# Interface chemistry of a minibinder designed against a Clostridia esterase

The binder covers a surface of a Clostridia esterase where loops and helices bring aromatic side chains together with basic and acidic patches. The starting design is a 63-residue minibinder that meets this surface mainly through its first and third helices. All structures and outcomes described here are computed, not measured.

Target sequence: MMKFELGEKYCWAEQLGSSDQPLPLVILLSGDDSMQQLSEISEMLLPRIEAGMCQPFLITGFGPIDWNRDFSPWYLEGTGGRIFAGKADETLGFMKNTLMPSLQSLFFLKSEVYLVGYSLGGLTALYVHCMLGFTGCGSCSGSLWYPGWLEFLQKHQPSGKVYLSLGGKEEKTKDPLMCEVGTATQKSKEMIAKSAKVTYVKEPGGHFREIPQRIGRAILWLLNP

Starting binder sequence: QLPIHKGASLSDADSFLRRLRREGVTSITREDLRRVFTGLLDDEDVEDLFQVAKRMGIVEAID

Folding the sequences together gives this model.
């Protein structure tokens, strides 16, 4: 693992698998959780890379991330008066103008780039992919209940490949916003299918089940030609 | 002692554990999680969230 700083952000990058060819890039939008998730993601994916069932790749993450500020696309006062400050455009700008150019100078990379995130990180992965047009993205248990998301998606159809997943128990919540997540994810799949290759995987359990393994499944699908 | 909120929403869970880690907490328990998210988590959810907290390093080491 390489660790480095870019302005006020700490960053890390890890190559999974050996290759003499340029690597695809996976940007993990898990904020300060990303390094803790990497060991389990690696444990899942390295055997598949060695078996030729997944291509080698570079995976990266960065922080600090103020979750409700940096992983929200626009302002929202949520349940209980909680503020989502809507600063995902700053996160997008950092990735486009600072992180990706630095990684391109440090590693042997293809033009093939994927964003993968969980919860608000999943919403942000989709948002940034719609705005910038990467190779693809993954939204695992993504916060697609976020008010205004479906209206945004209708106007900003993504290209490439899109992986969606959701725990089957997640919509069975008393939270008045999150209870809509099942319907919103299904509608998102239908809208995305008009412009991109999309899949939707329903996972067993709730929002917190097997988070690194759910992310790993998204990466595996995205990297499959 | 951890501050316990009644009536927290599940959207709080996405940031709650990160706040505790940022504050240097190392001792959250399954009972703390049930109390914070009263009525929102069944036993499976509590266990799953506890594993998230363990991965973050905010649970107490068992002697």
């Amino acid at each position: 693992m390489m660790k480095f700083e870019l302005g006020e952000k700490y960053c890390w990058a890890e190559q999974l698998g050996s290759s003499d060819q340029p690597l695809p890039l996976v940007i993990l939008l898990s904020g300060d959780d990303s390094m803790q998730q990497l060991s389990e993601i690696s444990e899942m994916l390295l055997p598949r890379i060695e078996a030729g069932m997944c291509q080698p790749f570079l995976i990266t993450g960065f922080g600090p991330i103020d979750w409700n500020r940096d992983f929200s696309p626009w302002y929202l006062e949520g349940t209980g008066g909680r503020i989502f400050a809507g600063k995902a455009d700053e996160t997008l700008g950092f990735m486009k103008n600072t992180l990706m150019p630095s990684l391109q100078s440090l590693f042997f990379l293809k033009s093939e780039v994927y964003l993968v995130g969980y919860s608000l990180g999943g919403l942000t992965a989709l948002y940034v992919h719609c705005m910038l047009g990467f190779t693809g993205c993954g939204s695992c248990s993504g916060s697609l209940w976020y008010p205004g998301w479906l209206e945004f998606l209708q106007k900003h159809q993504p290209s490439g490949k899109v992986y969606l997943s959701l725990g089957g128990k997640e919509e069975k919540t008393k939270d008045p916003l999150m209870c809509e997540v099942g319907t919103a994810t299904q509608k998102s799949k239908e809208m995305i299918a008009k412009s991109a290759k999309v899949t939707y995987v329903k996972e067993p359990g709730g929002h917190f089940r097997e988070i690194p393994q759910r992310i790993g499944r998204a990466i595996l699908w995205l990297l499959n030609p | 002692q951890l501050p316990i909120h009644k009536g927290a929403s599940l959207s709080d869970a996405d940031s709650f554990l990160r706040r505790l880690r940022r504050e240097g907490v190392t001792s959250i328990t399954r009972e703390d999680l049930r109390r914070v998210f009263t009525g929102l988590l069944d036993d499976e959810d509590v266990e799953d969230l506890f594993q998230v907290a363990k991965r973050m390093g905010i649970v107490e080491a068992i002697d």

Edits always refer to the binder. Each trial is made from the running best, initially the starting design, and compared with it.

## Trial 1: L10D+M56N

Binder Leu10, in helix 1, rests against target Met178 and Phe208, while Met56, in helix 3, grazes target Asp33. The pair is predicted to diminish binding and is dropped.

Asp10 keeps both neighbours and hydrogen-bonds to target His207, but lies near the like charge of target Glu170. Asn56 only brushes target Asp33 and Gln36. A carboxylate probably suits the greasy surroundings of position 10 poorly, although the two edits are not separated.

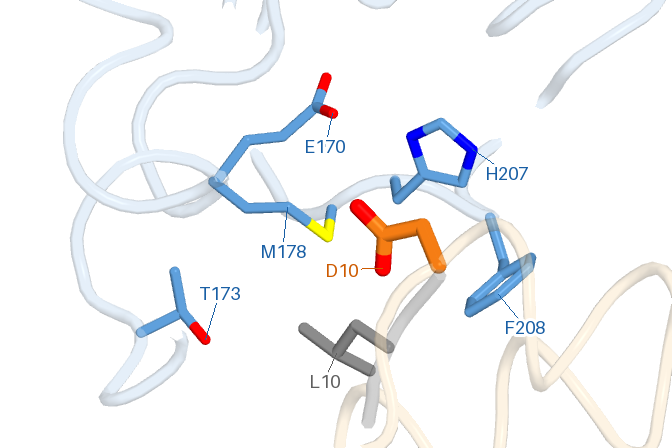
L10D, with the old side chain gray, the new one orange, and target residues including Glu170, Met178, His207 and Phe208 blue. Dashes in these pictures mark polar contacts in a single prediction; only those that persist from model to model count as bonds in the text.

## Trial 2: E44T+D45L

Glu44 and Asp45 of binder helix 3 both form salt bridges with target Lys169, and Glu44 also pairs with target Arg209. The calculation strongly disfavors the variant, so both acids stay.

No reliable bound arrangement emerges. Removing adjacent negative charges plausibly leaves this basic patch without enough partners.

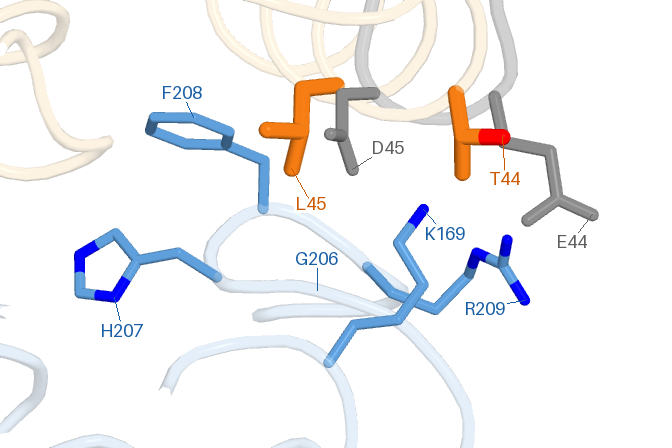
E44T+D45L laid onto the earlier design's pose, near target Lys169, Phe208 and Arg209.

## Trial 3: S15T+D42E

Binder Ser15, in helix 1, lightly touches target Asn68, and the binder's loop residue Asp42 pairs with target Lys169. This design comes out far behind in the prediction and is discarded.

The model cannot place it with confidence. Threonine's branched side chain may strain the helix, or the longer glutamate may misalign the salt bridge.

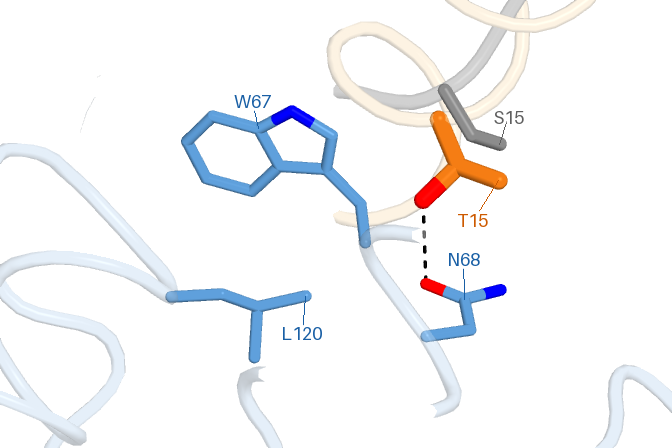
S15T beside target Trp67, Asn68 and Leu120.

## Trial 4: S9N+R21Y

Ser9, in a binder loop, hydrogen-bonds to target Asp175, and Arg21, in helix 1, forms a salt bridge with target Asp33. The edits are predicted to be tolerated without clear gain, leaving the running best unchanged.

Asn9 contacts target Thr79 and hydrogen-bonds to its backbone, Tyr21 leans on target Asp32, and binder Arg55 gains contact with target Gln37. The new interactions may roughly repay those lost.

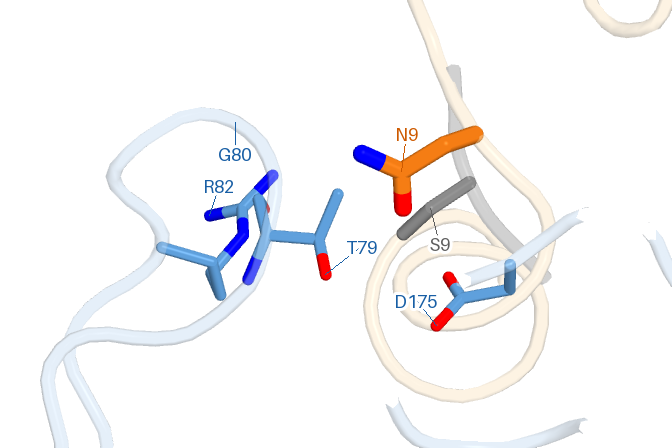
S9N with target Thr79, Gly80, Arg82 and Asp175.

## Trial 5: S9H+D48W

Binder Ser9 bonds to target Asp175, while Asp48, in helix 3, lies against target Phe208 and Arg209 and forms a salt bridge with the latter. The combination is predicted to be severely damaging and is not kept.

Its placement on the target is uncertain. Since position 9 accepts asparagine, suspicion falls on the bulky, uncharged Trp48, though histidine is not cleared.

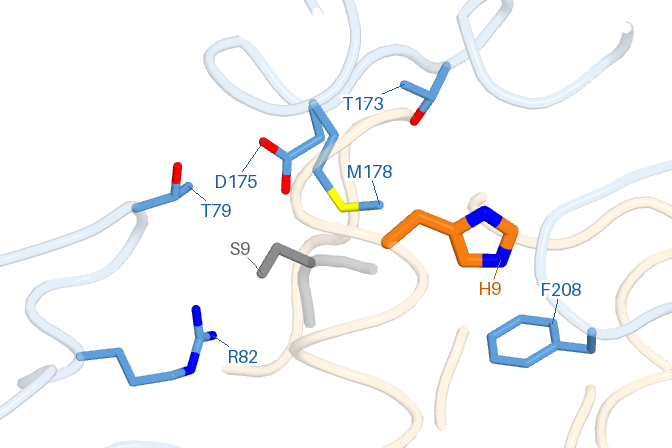
S9H laid onto the earlier design's pose, near target Thr79, Arg82, Asp175 and Met178.

## Trial 6: E44Y+R55K

In binder helix 3, Glu44 pairs with target Lys169 and Arg209, while Arg55 pairs with target Glu40 and lies along target Gln36 and Pro212. By the model, the variant is much less likely to bind, and it is set aside.

No dependable complex is obtained. As in trial 2, the charge at position 44 is lost, and lysine may also fail to reproduce arginine's reach and broad contact.

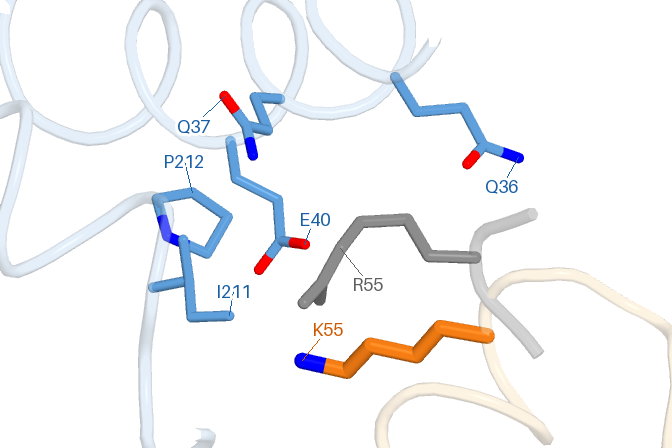
R55K among target Gln36, Gln37, Glu40 and Pro212.

## Trial 7: H5N+D14E

His5, in a binder loop, has no persistent target contact, and Asp14, in helix 1, sits against target Trp67. Together the edits are predicted to boost binding, and this design becomes the running best.

Asn5 also lacks a steady partner, whereas Glu14 now contacts target Phe208. Glutamate's extra reach is a plausible explanation, but a contribution from Asn5 cannot be excluded.

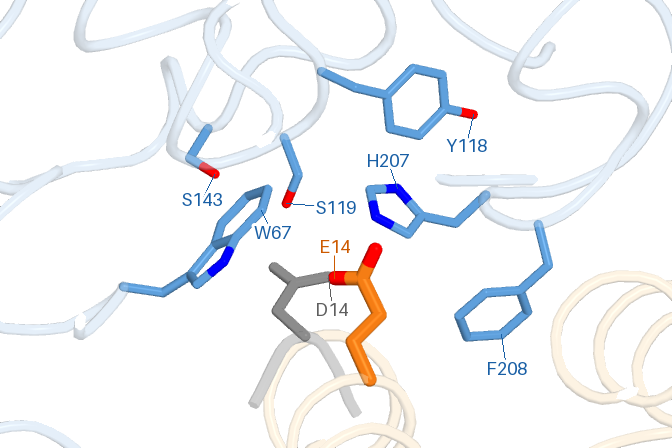
D14E with target Trp67, Tyr118, His207 and Phe208.

## Trial 8: R18I+L49Y

Arg18, in binder helix 1, pairs with target Asp33 and rests on target Trp67, while Leu49, in helix 3, meets target Phe208. Predicted binding is sharply diminished, and neither edit is retained.

The model finds no convincing arrangement. Isoleucine cannot make the salt bridge, and tyrosine may crowd the target's phenylalanine, so either could be responsible.

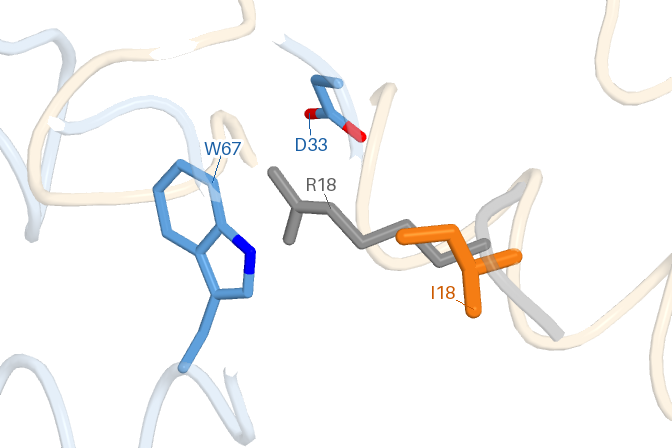
R18I laid onto the earlier design's pose, beside target Asp33 and Trp67.

## Trial 9: S15Q+T38P

In the running best, neither Ser15 in helix 1 nor Thr38 in a loop touches the target steadily. The calculation favors the pair, and both edits are carried forward.

Gln15 skims target Trp67 and Asn68, while Pro38 makes no lasting contact. Binder Arg21 gains a hydrogen bond to target Gln36, and binder Ala13 loses contact with target Phe208. These changes explain little; glutamine may support the helix, or proline may stiffen the loop.

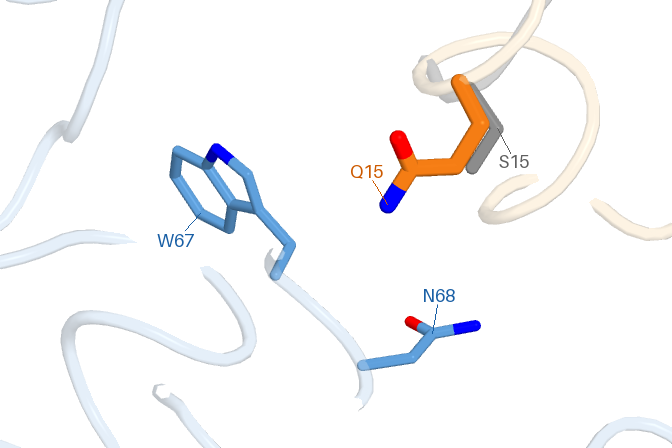
S15Q next to target Trp67 and Asn68.

## Trial 10: Q15V+V52M

Binder Gln15 makes glancing contact with target Trp67 and Asn68, as Val52 in helix 3 does with target Phe208 and Ile211. The variant falls far behind in the prediction and is dropped.

Its contacts cannot be assigned reliably. Valine, like threonine in trial 3, branches close to the backbone and may unsettle helix 1. Both come with a second edit, however, and here methionine could simply be too long.

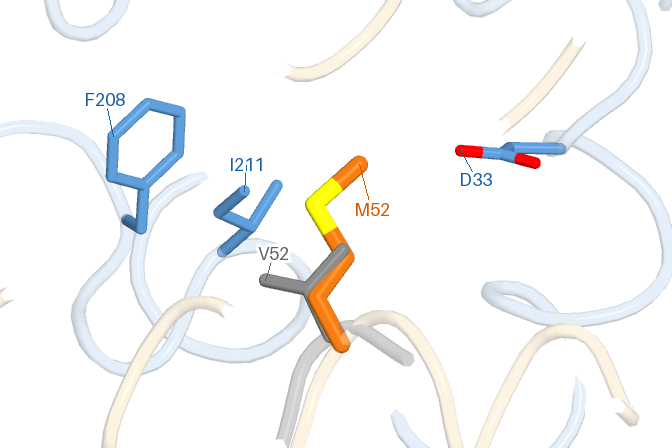
V52M near target Asp33, Phe208 and Ile211.

## Trial 11: K6E+I62V

Lys6 and Ile62 lie in loops near opposite ends of the binder chain, without stable target contacts. The design comes out about level in the prediction, so the running best stands.

Neither new residue engages the target, which may be why even a charge reversal matters little. Binder Ser9 picks up a contact with target Met178.

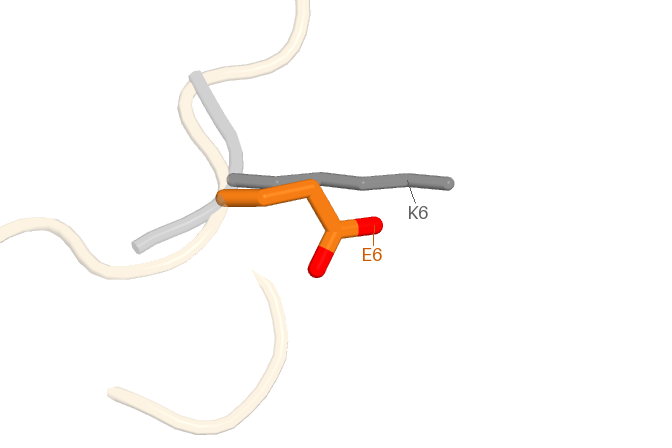
K6E, with no target residue close enough to be drawn.

## Trial 12: L41T+I62V

Of these binder loop residues, Leu41 grazes target Phe208 and Ile62 has no regular partner on the target. The edits are predicted to be highly damaging and are discarded.

Neither replacement holds a target contact. Binder Val52 settles against target Phe208, while binder Arg21 loses a hydrogen bond to the backbone of target Asp32. Because I62V is tolerated in trial 11, L41T is the likelier cause, perhaps because leucine braces the loop leading into the binder's acidic cluster.

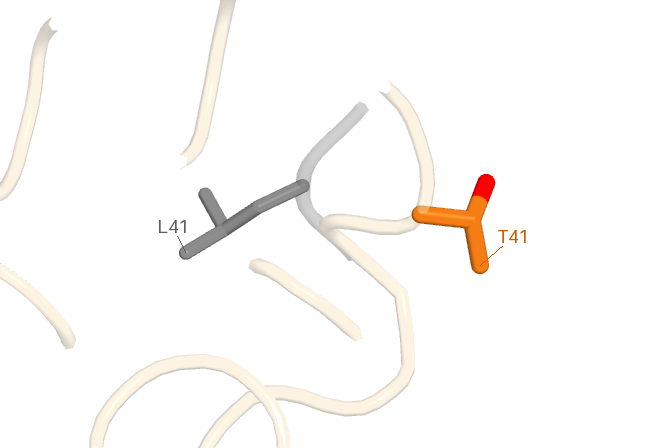
L41T, with the old binder laid onto the new pose and no target residue near enough to be drawn.

## Trial 13: A53V

Ala53, in binder helix 3, makes no sustained contact with the target. This single edit is predicted to be advantageous and joins the running best.

Val53 has no steady target contact either, but the binder shifts. Its Leu10 gains contacts with target Trp67 and Tyr118, and the Leu10 backbone hydrogen-bonds to target His207. Binder Glu14 gives up target His207 and Phe208, and binder Arg18 loses its salt bridge to target Asp33. The larger side chain may adjust the binder's internal packing and so seat Leu10 more snugly.

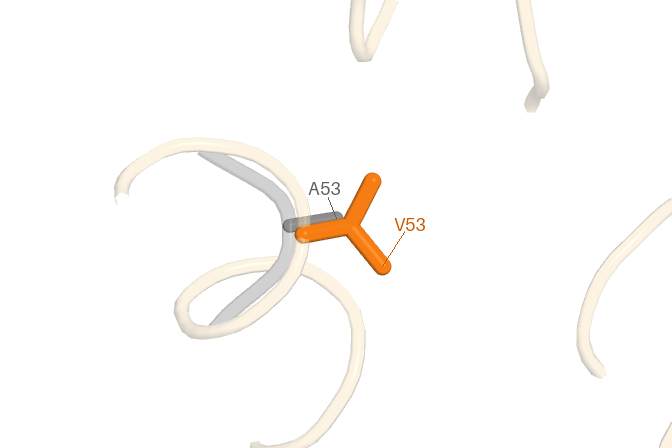
A53V, with no target residue within drawing distance.

## Trial 14: L10S+D48N

Binder Leu10 now nestles among target Trp67, Tyr118, Phe208 and Ile211, while binder Asp48 touches target Phe208 and pairs with target Arg209. The model rates the variant less likely to bind, and it is not adopted.

Ser10 keeps the backbone bond to target His207 and adds a side-chain one, but packs only against target Trp67. Asn48 retains its neighbours without the salt bridge, and binder Asp12 loses its packing against target Arg82. As in trial 1, a hydrogen bond seems a poor exchange for leucine's nonpolar surface, though the lost charge may also count.

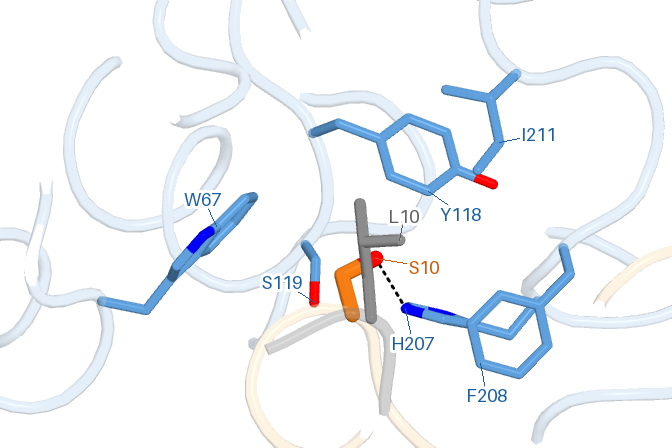
L10S among target Trp67, Tyr118, His207, Phe208 and Ile211.

## Trial 15: S11F

Ser11, in binder helix 1, lies against target Trp67. The edit is disfavored by the calculation, so serine stays.

Phe11 reaches target Trp67, Phe84, Leu120, Trp145 and Met178. Meanwhile, binder Ala13 and Leu40 lose target Phe208, and binder Leu41 loses target Lys172. The ring appears to win its local contacts by levering other parts of the binder away.

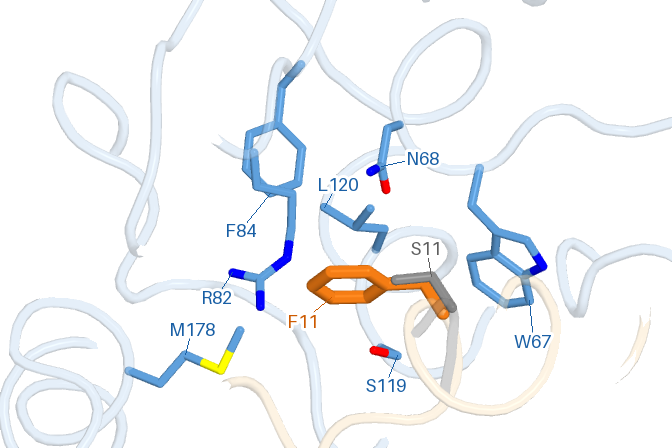
S11F with target Trp67, Phe84, Leu120 and Met178.

## Trial 16: L49P

Binder Leu49 presses on target Phe208 from within helix 3. Proline is predicted to diminish binding greatly and is not kept.

No trustworthy placement results. Proline lacks the backbone hydrogen-bond donor that a helix needs, so it probably distorts helix 3 as well as removing leucine's contact.

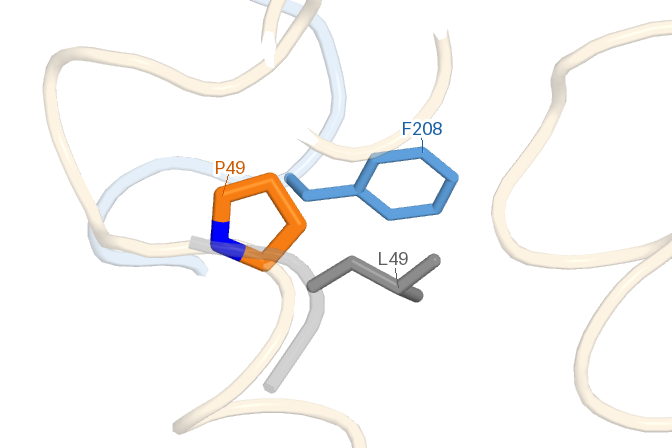
L49P laid onto the earlier design's pose, beside target Phe208.

## The final design and what the target wants

The overall best is the design from trial 13, carrying H5N+D14E+S15Q+T38P+A53V. It comes out far ahead of the start in the prediction, with a confidently modelled interface.

Final binder sequence: QLPINKGASLSDAEQFLRRLRREGVTSITREDLRRVFPGLLDDEDVEDLFQVVKRMGIVEAID

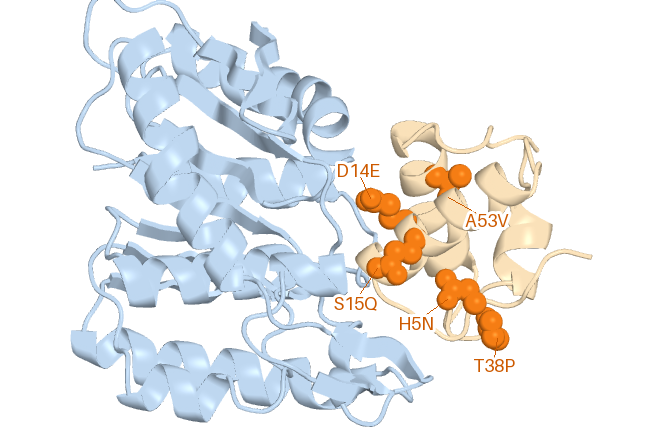
The whole final complex, with the target pale blue, the binder pale orange and the side chains that differ from the start as orange spheres.

The predictions favor a nonpolar centre. Binder Leu10 sits among target Trp67, Tyr118, Phe208 and Ile211, and binder Ala13, Leu40, Leu49 and Val52 also gather around that phenylalanine. Target Trp67 is further met by the binder's small Ser11 and a hydrogen bond from its Glu14, although this glutamate lies near the like charge of target Asp32.

Around this centre, they favor complementary charges. Binder Asp42, Glu44, Asp45 and Asp48 face target Lys169 and Arg209, and binder Asp12 pairs with target Arg82. On the acidic side, binder Arg18 meets target Asp32, and binder Arg55 meets target Asp33 and Glu40. Residues with little direct contact also seem to matter, notably the binder's Val53 and probably its Leu41.

The calculation disfavors phenylalanine at binder position 11 and proline at 49. With less certainty, because the edits come in pairs, it also argues against polar residues at 10, threonine or valine at 15, and removing the acids of helix 3.